# Side-chain replacements in a minibinder for a Thermanaeromonas protein

A loop tyrosine, offering both an aromatic face and a hydroxyl group, marks this site on a gamma-glutamylcyclotransferase family protein from Thermanaeromonas. The binder is a helical miniprotein of 77 residues. All structures and effects here come from comparing computed models, not from measurements.

Target: MPENLFVYGSLLRGRRNHWLLEQARFLGEAMAYEVGLYAVTPYFPGAIPEKGKVVRGELYEVSLELLLCIDKLEDNGKLYRRRLWPVVLAETGEKMTAWLYFWLRPVHRETAIPWEEQPWKPRPRRKSHILSKNVPKEEK

Starting binder: MSELFKAIEELAKKQNFLKFLFKAFFEKLDNGEVNNPEDVKYFIDEYKDDMDDDEAEDFLEIFADYLEDFLFEEELQ

The tyrosine is target Tyr43. Each design makes replacements in the parent sequence, the best binder so far, and is compared with it.

## Isoleucine in place of Gln15, valine in place of Ile62

Binder Gln15, in helix 1, rests against target Leu73, and binder Ile62, in helix 4, against target Thr41. The pair is predicted to weaken binding and is dropped. The model cannot place this binder reliably, so contacts offer no explanation.

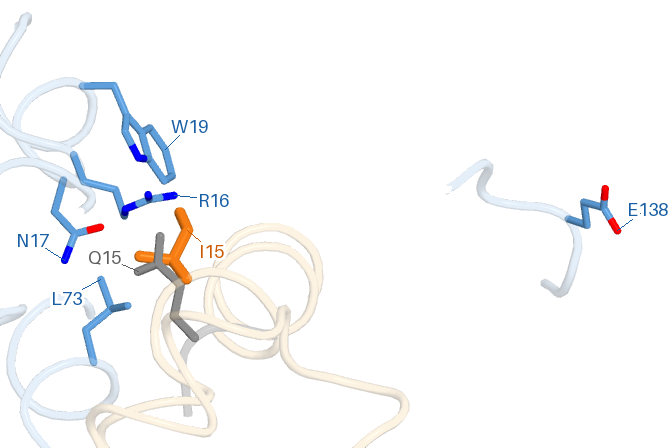
Isoleucine (orange) in place of Gln15 (gray), with target residues (blue) including Trp19 and Leu73. Only one of the repeated predictions is pictured each time, with dashes for its possible hydrogen bonds; the text follows the consensus of the predictions, so the two can differ.

## Glutamate in place of Asp54

Binder Asp54, in helix 4, forms a salt bridge with target Arg125 and touches Lys127. Predicted affinity increases, and this design becomes the parent sequence. The binder shifts, and Glu54 pairs with target Arg123, Arg125 and Arg126 while hydrogen-bonding to the Arg126 backbone. The extra methylene probably brings the carboxylate within reach of more of this basic loop.

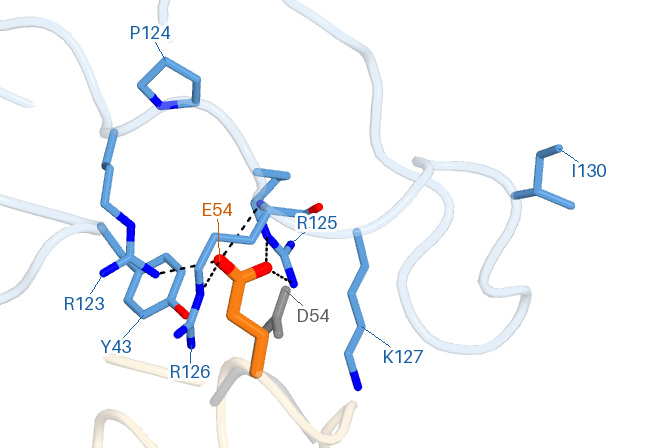
Glutamate in place of Asp54, with target Arg123, Arg125 and Arg126.

## Methionine in place of Phe22, glutamate in place of Asp53

Binder Phe22, in helix 2, sits against target Thr41, Phe44, Leu79 and Trp103; binder Asp53 has no lasting contact. The design is predicted to stabilize the complex, and both replacements are kept. Met22 retains the same neighbors, and Glu53 stays clear of the target. A flexible chain may fit this hydrophobic patch better than a ring, though neither replacement is tested alone.

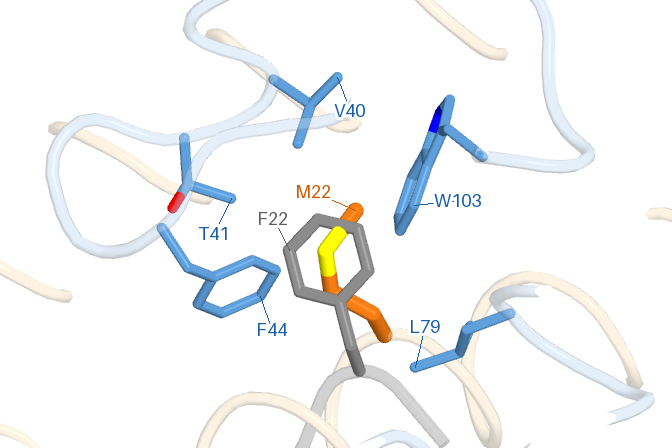
Methionine in place of Phe22, with target Thr41, Phe44, Leu79 and Trp103.

## Aspartate in place of Phe26, leucine in place of Glu55

Binder Phe26, in helix 2, covers target Leu79, Trp103 and Arg105, while binder Glu55, in helix 4, lies against target Tyr43. The pair is computed to be highly unfavorable and is discarded. No dependable pose emerges. A carboxylate beside hydrophobic groups is plausibly costly, but Leu55 could also contribute.

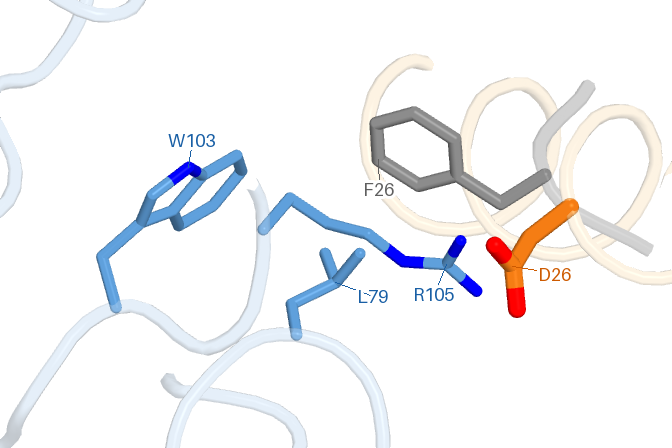
Aspartate in place of Phe26, overlaid on the earlier pose, with target Leu79, Trp103 and Arg105.

## Histidine in place of Phe59, glutamine in place of Ile62

In helix 4, binder Phe59 touches target Thr41 and Tyr43, and binder Ile62 also meets Thr41. Predicted affinity decreases sharply, so the parent sequence stands. In a shifted pose, His59 keeps only target Tyr43, and Gln62 moves to Pro42 and Tyr43. Both leave Thr41, suggesting that it prefers nonpolar partners.

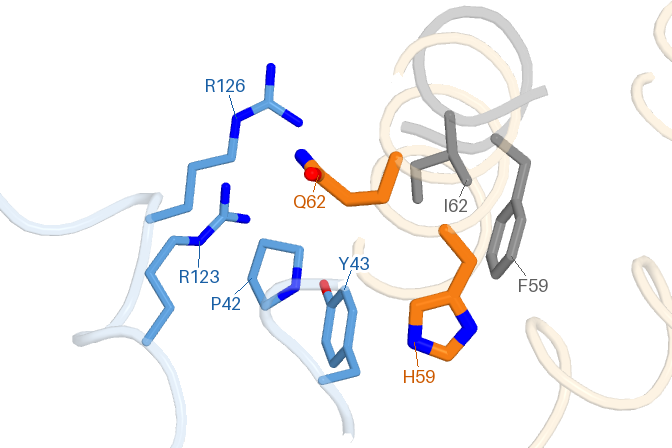
Histidine in place of Phe59 and glutamine in place of Ile62 near target Pro42 and Tyr43, with the old binder overlaid on the new pose.

## Glutamate in place of Asp58, tyrosine in place of Phe59

Binder Asp58 touches target Pro42, hydrogen-bonds to Tyr43 and pairs with Arg123; binder Phe59 lies on target Thr41 and Tyr43. The design is predicted to destabilize the complex severely and is set aside. Its placement is uncertain. Both side chains grow, perhaps beyond what this close fit allows.

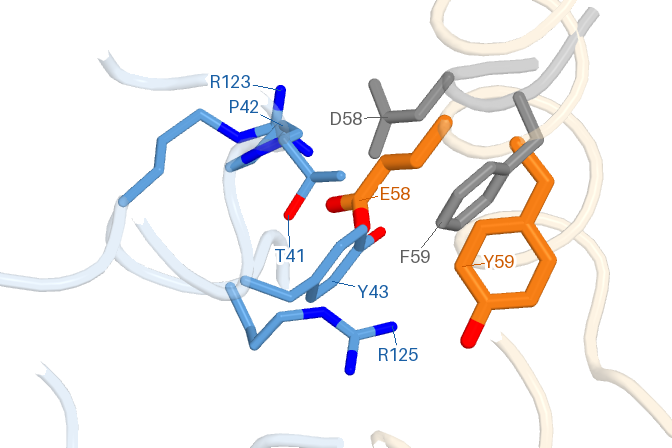
Glutamate in place of Asp58 and tyrosine in place of Phe59, overlaid on the earlier pose, with target Thr41, Pro42, Tyr43 and Arg123.

## Lysine in place of Asp65

Binder Asp65, in helix 4, touches target His108 and sits near the similarly charged Glu110. Predicted affinity hardly moves, and Asp65 stays. Lys65 keeps the histidine contact and forms a salt bridge with target Glu110. Competition from water may cancel the benefit.

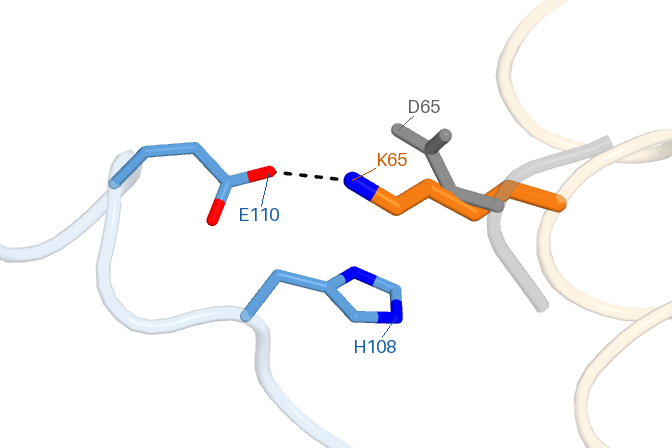
Lysine in place of Asp65, with target His108 and Glu110.

## Serine in place of Ala7, serine in place of Lys19, alanine in place of Asp52, valine in place of Glu54

Binder Ala7 grazes target Trp19. Binder Lys19, in helix 2, lies along target Phe44 and Leu79, hydrogen-bonds to the Leu73 backbone and pairs with Glu74. Binder Asp52 and Glu54 engage the target's arginine loop. The set is predicted to weaken binding greatly and is rejected. No reliable pose remains, possibly because salt-bridging groups disappear from both regions at once.

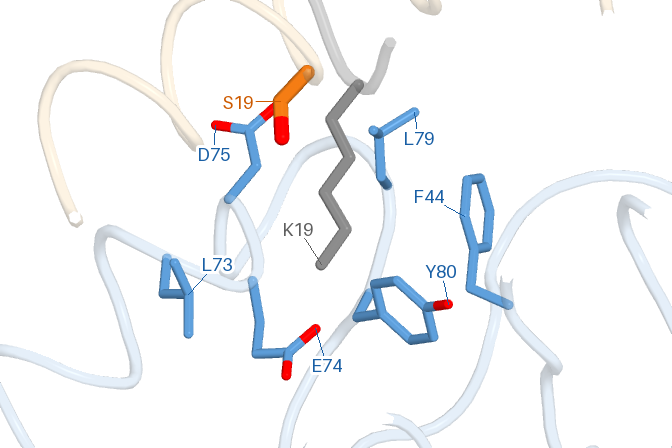
Serine in place of Lys19, with target Phe44, Leu73, Glu74 and Leu79.

## Glutamine in place of Ile8, leucine in place of Ala12, histidine in place of Leu18, arginine in place of Lys23

In helix 1, binder Ile8 touches target Leu20 and Cys69, and binder Ala12 brushes target Leu73. In helix 2, binder Leu18 meets target Tyr43, and binder Lys23 meets target Asp75 and Lys78. The combination is computed to be favorable and becomes the parent sequence.

Gln8 has no stable contact, and Leu12 only skims the target. His18 touches target Tyr43 and Phe44, while Arg23 adds Leu79 and a salt bridge to Asp75, despite the nearby positive Lys78. These helix 2 contacts may explain the gain, but no replacement is isolated.

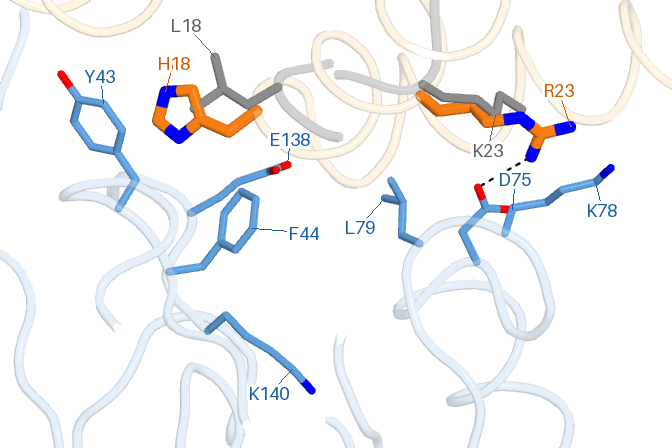
Arginine in place of Lys23 and histidine in place of Leu18, with target Tyr43, Phe44, Asp75, Lys78 and Leu79.

## Aspartate in place of Glu55

Binder Glu55 leans on target Tyr43. The replacement is predicted to destabilize the complex and is not kept. Asp55 hydrogen-bonds to target Tyr43 and pairs with Arg125, but binder Lys19 loses target Leu79 and binder Asp58 loses target Pro42. The new polar bonds apparently fail to repay the lost packing.

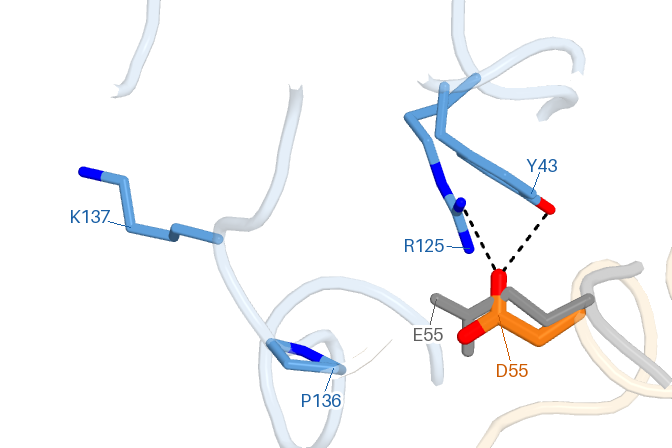
Aspartate in place of Glu55, with target Tyr43 and Arg125.

## Phenylalanine in place of Leu11, aspartate in place of Asn16

Binder Leu11, in helix 1, has no persistent partner, and binder Asn16, in the following loop, touches target Leu73. The pair is predicted to strengthen binding and is carried forward. Phe11 rests on target Lys72, while Asp16 pairs with target Arg16 and hydrogen-bonds to Asn17. Binder Gln8 and His18 also gain hydrogen bonds, to the target's Lys72 backbone and Arg16 respectively. Together these probably secure this edge of the interface.

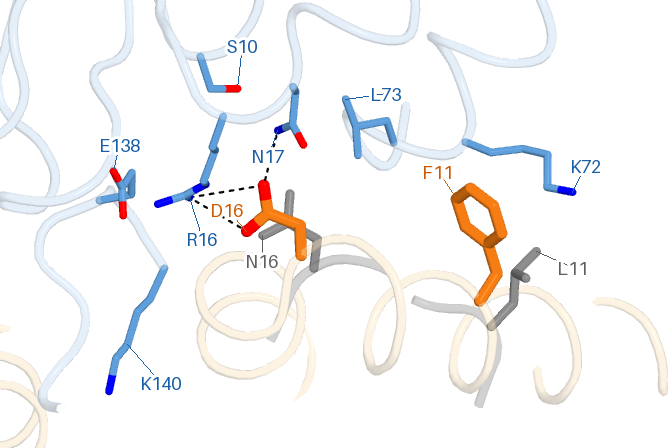
Aspartate in place of Asn16 and phenylalanine in place of Leu11, with target Arg16, Asn17 and Lys72.

## Isoleucine in place of Leu12, lysine in place of Arg23, glutamate in place of Asp30, tyrosine in place of Glu55

Binder Leu12 now touches target Leu73 and Asp75. Binder Arg23 pairs with target Asp75 and meets Leu79, binder Asp30 pairs with target Arg105, and binder Glu55 contacts target Tyr43. Predicted affinity decreases steeply, and the design is dropped.

Glu30 and Tyr55 keep their partners, but Lys23 loses the salt bridge and target Leu79. Ile12 trades target Asp75 for Leu20, and binder Gln8 and Phe11 leave target Lys72. A displaced helix 1 may contribute, though the cause cannot be assigned to one replacement.

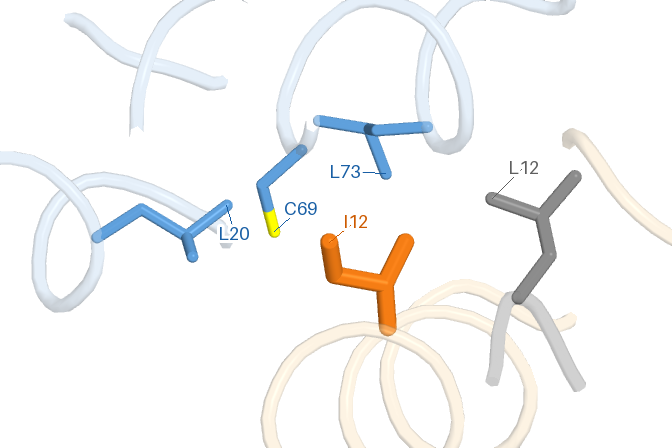
Isoleucine in place of Leu12 near target Leu20, Cys69 and Leu73, with the old binder overlaid on the new pose.

## Isoleucine in place of Gln15, glutamate in place of Asp69

Binder Gln15 now only brushes target Asn17, Trp19 and Leu73; binder Asp69, in helix 4, hydrogen-bonds to target His108. The pair is computed to be neutral and is not adopted. Ile15 settles against target Trp19 and Glu69 against Pro106, with no evident net benefit.

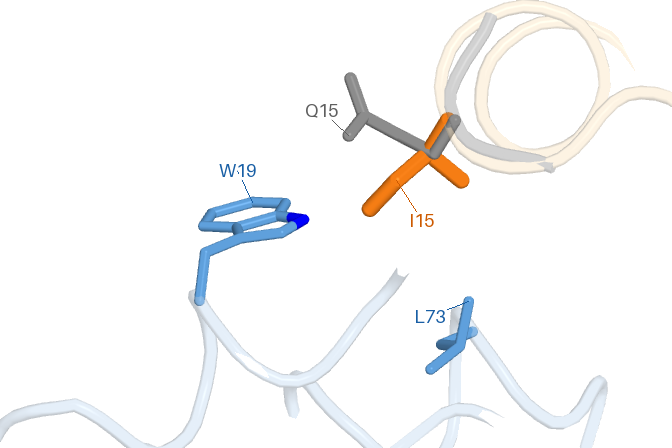
Isoleucine in place of Gln15, with target Trp19 and Leu73.

## Glutamate in place of Asp69

Here binder Asp69, the partner of target His108, changes alone. Predicted affinity is about level, so aspartate remains. Glu69 again moves to target Pro106, suggesting that the histidine hydrogen bond is dispensable.

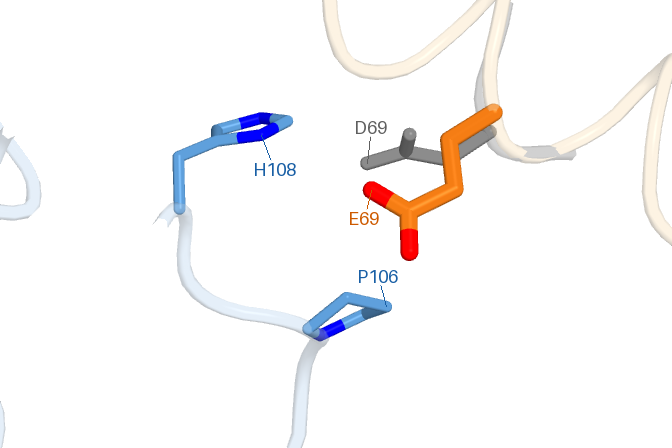
Glutamate in place of Asp69, with target Pro106 and His108.

## Valine in place of Pro37, glutamate in place of Asp69

Binder Pro37, in helix 3, has no regular target contact, while binder Asp69 bonds to target His108. The predicted stability of the complex is essentially unchanged, and neither replacement is kept. Val37 likewise stays off the target, and Glu69 touches target Pro106 as before.

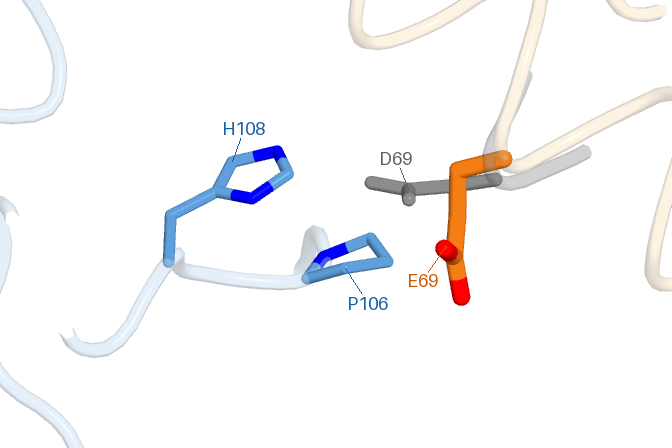
Glutamate in place of Asp69, beside target Pro106 and His108.

## Lysine in place of Asp65, in the current parent sequence

Binder Asp65 now makes only glancing contact with target His108. The replacement is predicted to leave binding much the same and is passed over. The salt bridge from Lys65 to target Glu110 reappears, again apparently worth little.

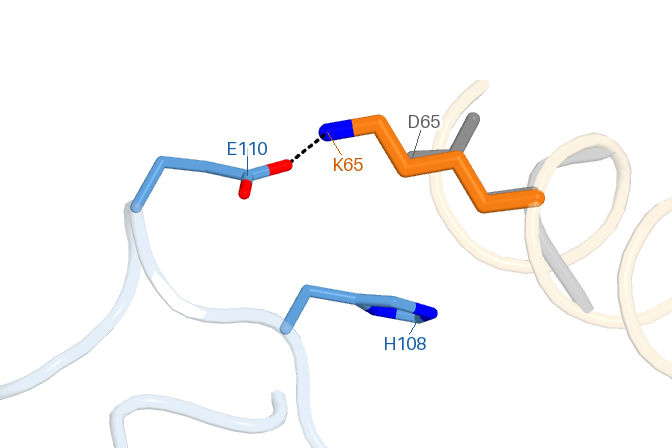
Lysine in place of Asp65, beside target His108 and Glu110.

## Phenylalanine in place of His18, asparagine in place of Lys19

Binder His18 hydrogen-bonds to target Arg16 and touches Tyr43 and Phe44. Binder Lys19 lies on target Phe44 and Leu79 and pairs with Glu74. The design is computed to be strongly unfavorable and is discarded.

The binder adopts a different pose. Phe18 keeps only target Phe44, while Asn19 bonds to the backbone of target Lys72 and Leu73 and touches Asp75 and Leu79. Losing the links to target Arg16 and Glu74 may unseat helix 2.

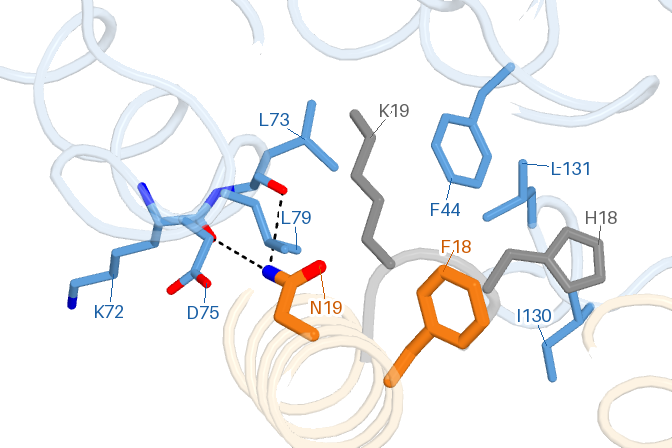
Asparagine in place of Lys19 and phenylalanine in place of His18, with target Phe44, Lys72, Leu73, Asp75 and Leu79.

## Valine in place of Ile62, lysine in place of Asp65

Binder Ile62 contacts target Thr41, and binder Asp65 grazes target His108. No clear change in affinity is predicted, and the parent sequence stands. Val62 still reaches target Thr41, and Lys65 pairs with Glu110. Ile15 and Val62 thus each appear tolerable in this background, leaving their earlier joint penalty unexplained.

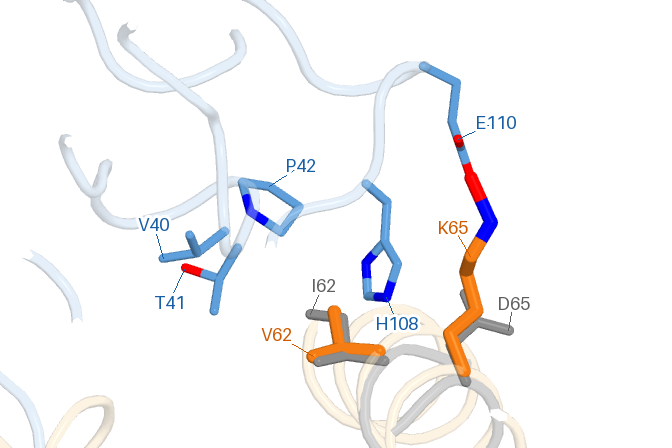
Valine in place of Ile62 and lysine in place of Asp65, with target Thr41, His108 and Glu110.

## Arginine in place of Lys48, glutamate in place of Tyr66

Binder Lys48, in helix 3, has no steady partner. Binder Tyr66, in helix 4, lies on target Arg105 and Pro106 and hydrogen-bonds to Trp103 and the Pro106 backbone. The pair is computed to make little difference and is not kept. Arg48 stays off the target, and Glu66 merely brushes target Pro106 and His108. The contacts do not explain why losing the tyrosine costs so little.

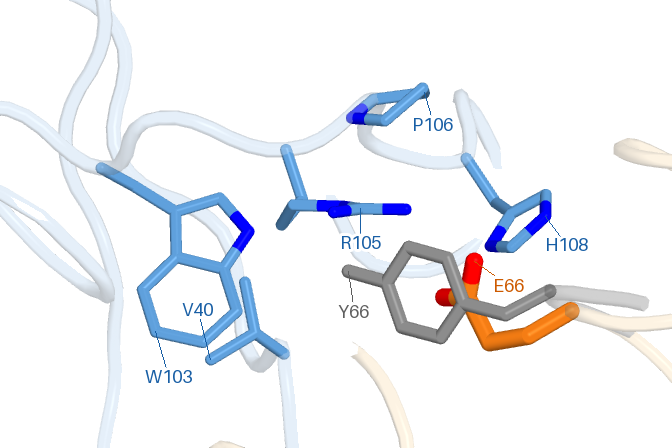
Glutamate in place of Tyr66, with target Trp103, Arg105, Pro106 and His108.

## What the target wants from a binder

The best design is the one that introduces Phe11 and Asp16, also carrying Gln8, Leu12, His18, Met22, Arg23, Glu53 and Glu54. Its interface is modelled confidently, and its predicted affinity is far above that of the starting binder.

Final binder: MSELFKAQEEFLKKQDFHKFLMRAFFEKLDNGEVNNPEDVKYFIDEYKDDMDEEEAEDFLEIFADYLEDFLFEEELQ

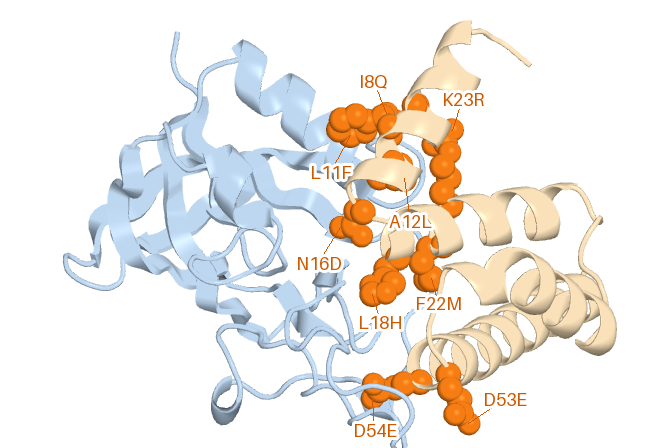
The final complex, with the target pale blue, the binder pale orange and side chains that differ from the start as orange spheres.

The predictions favor a nonpolar center, with binder Met22, Phe26, Phe59 and Ile62 covering target Thr41, Tyr43, Phe44, Leu79 and Trp103. Around it they favor complementary charges: binder Glu54, Asp52 and Asp58 toward the target's arginine loop, binder Lys19 and Arg23 toward target Glu74 and Asp75, and binder Asp16, supported by His18, toward target Arg16. Binder Phe11 adds an aromatic face against target Lys72.

Side-chain length matters, since glutamate is predicted to outperform aspartate at both binder positions 54 and 55. These are the clearest single-residue preferences; most others rest on combined replacements. Binder positions 65, 66 and 69 appear tolerant, and an added salt bridge to target Glu110 brings no predicted gain. The predictions argue against making the center more polar, enlarging binder Asp58 and Phe59 together, or swapping binder Lys19 for a short neutral side chain.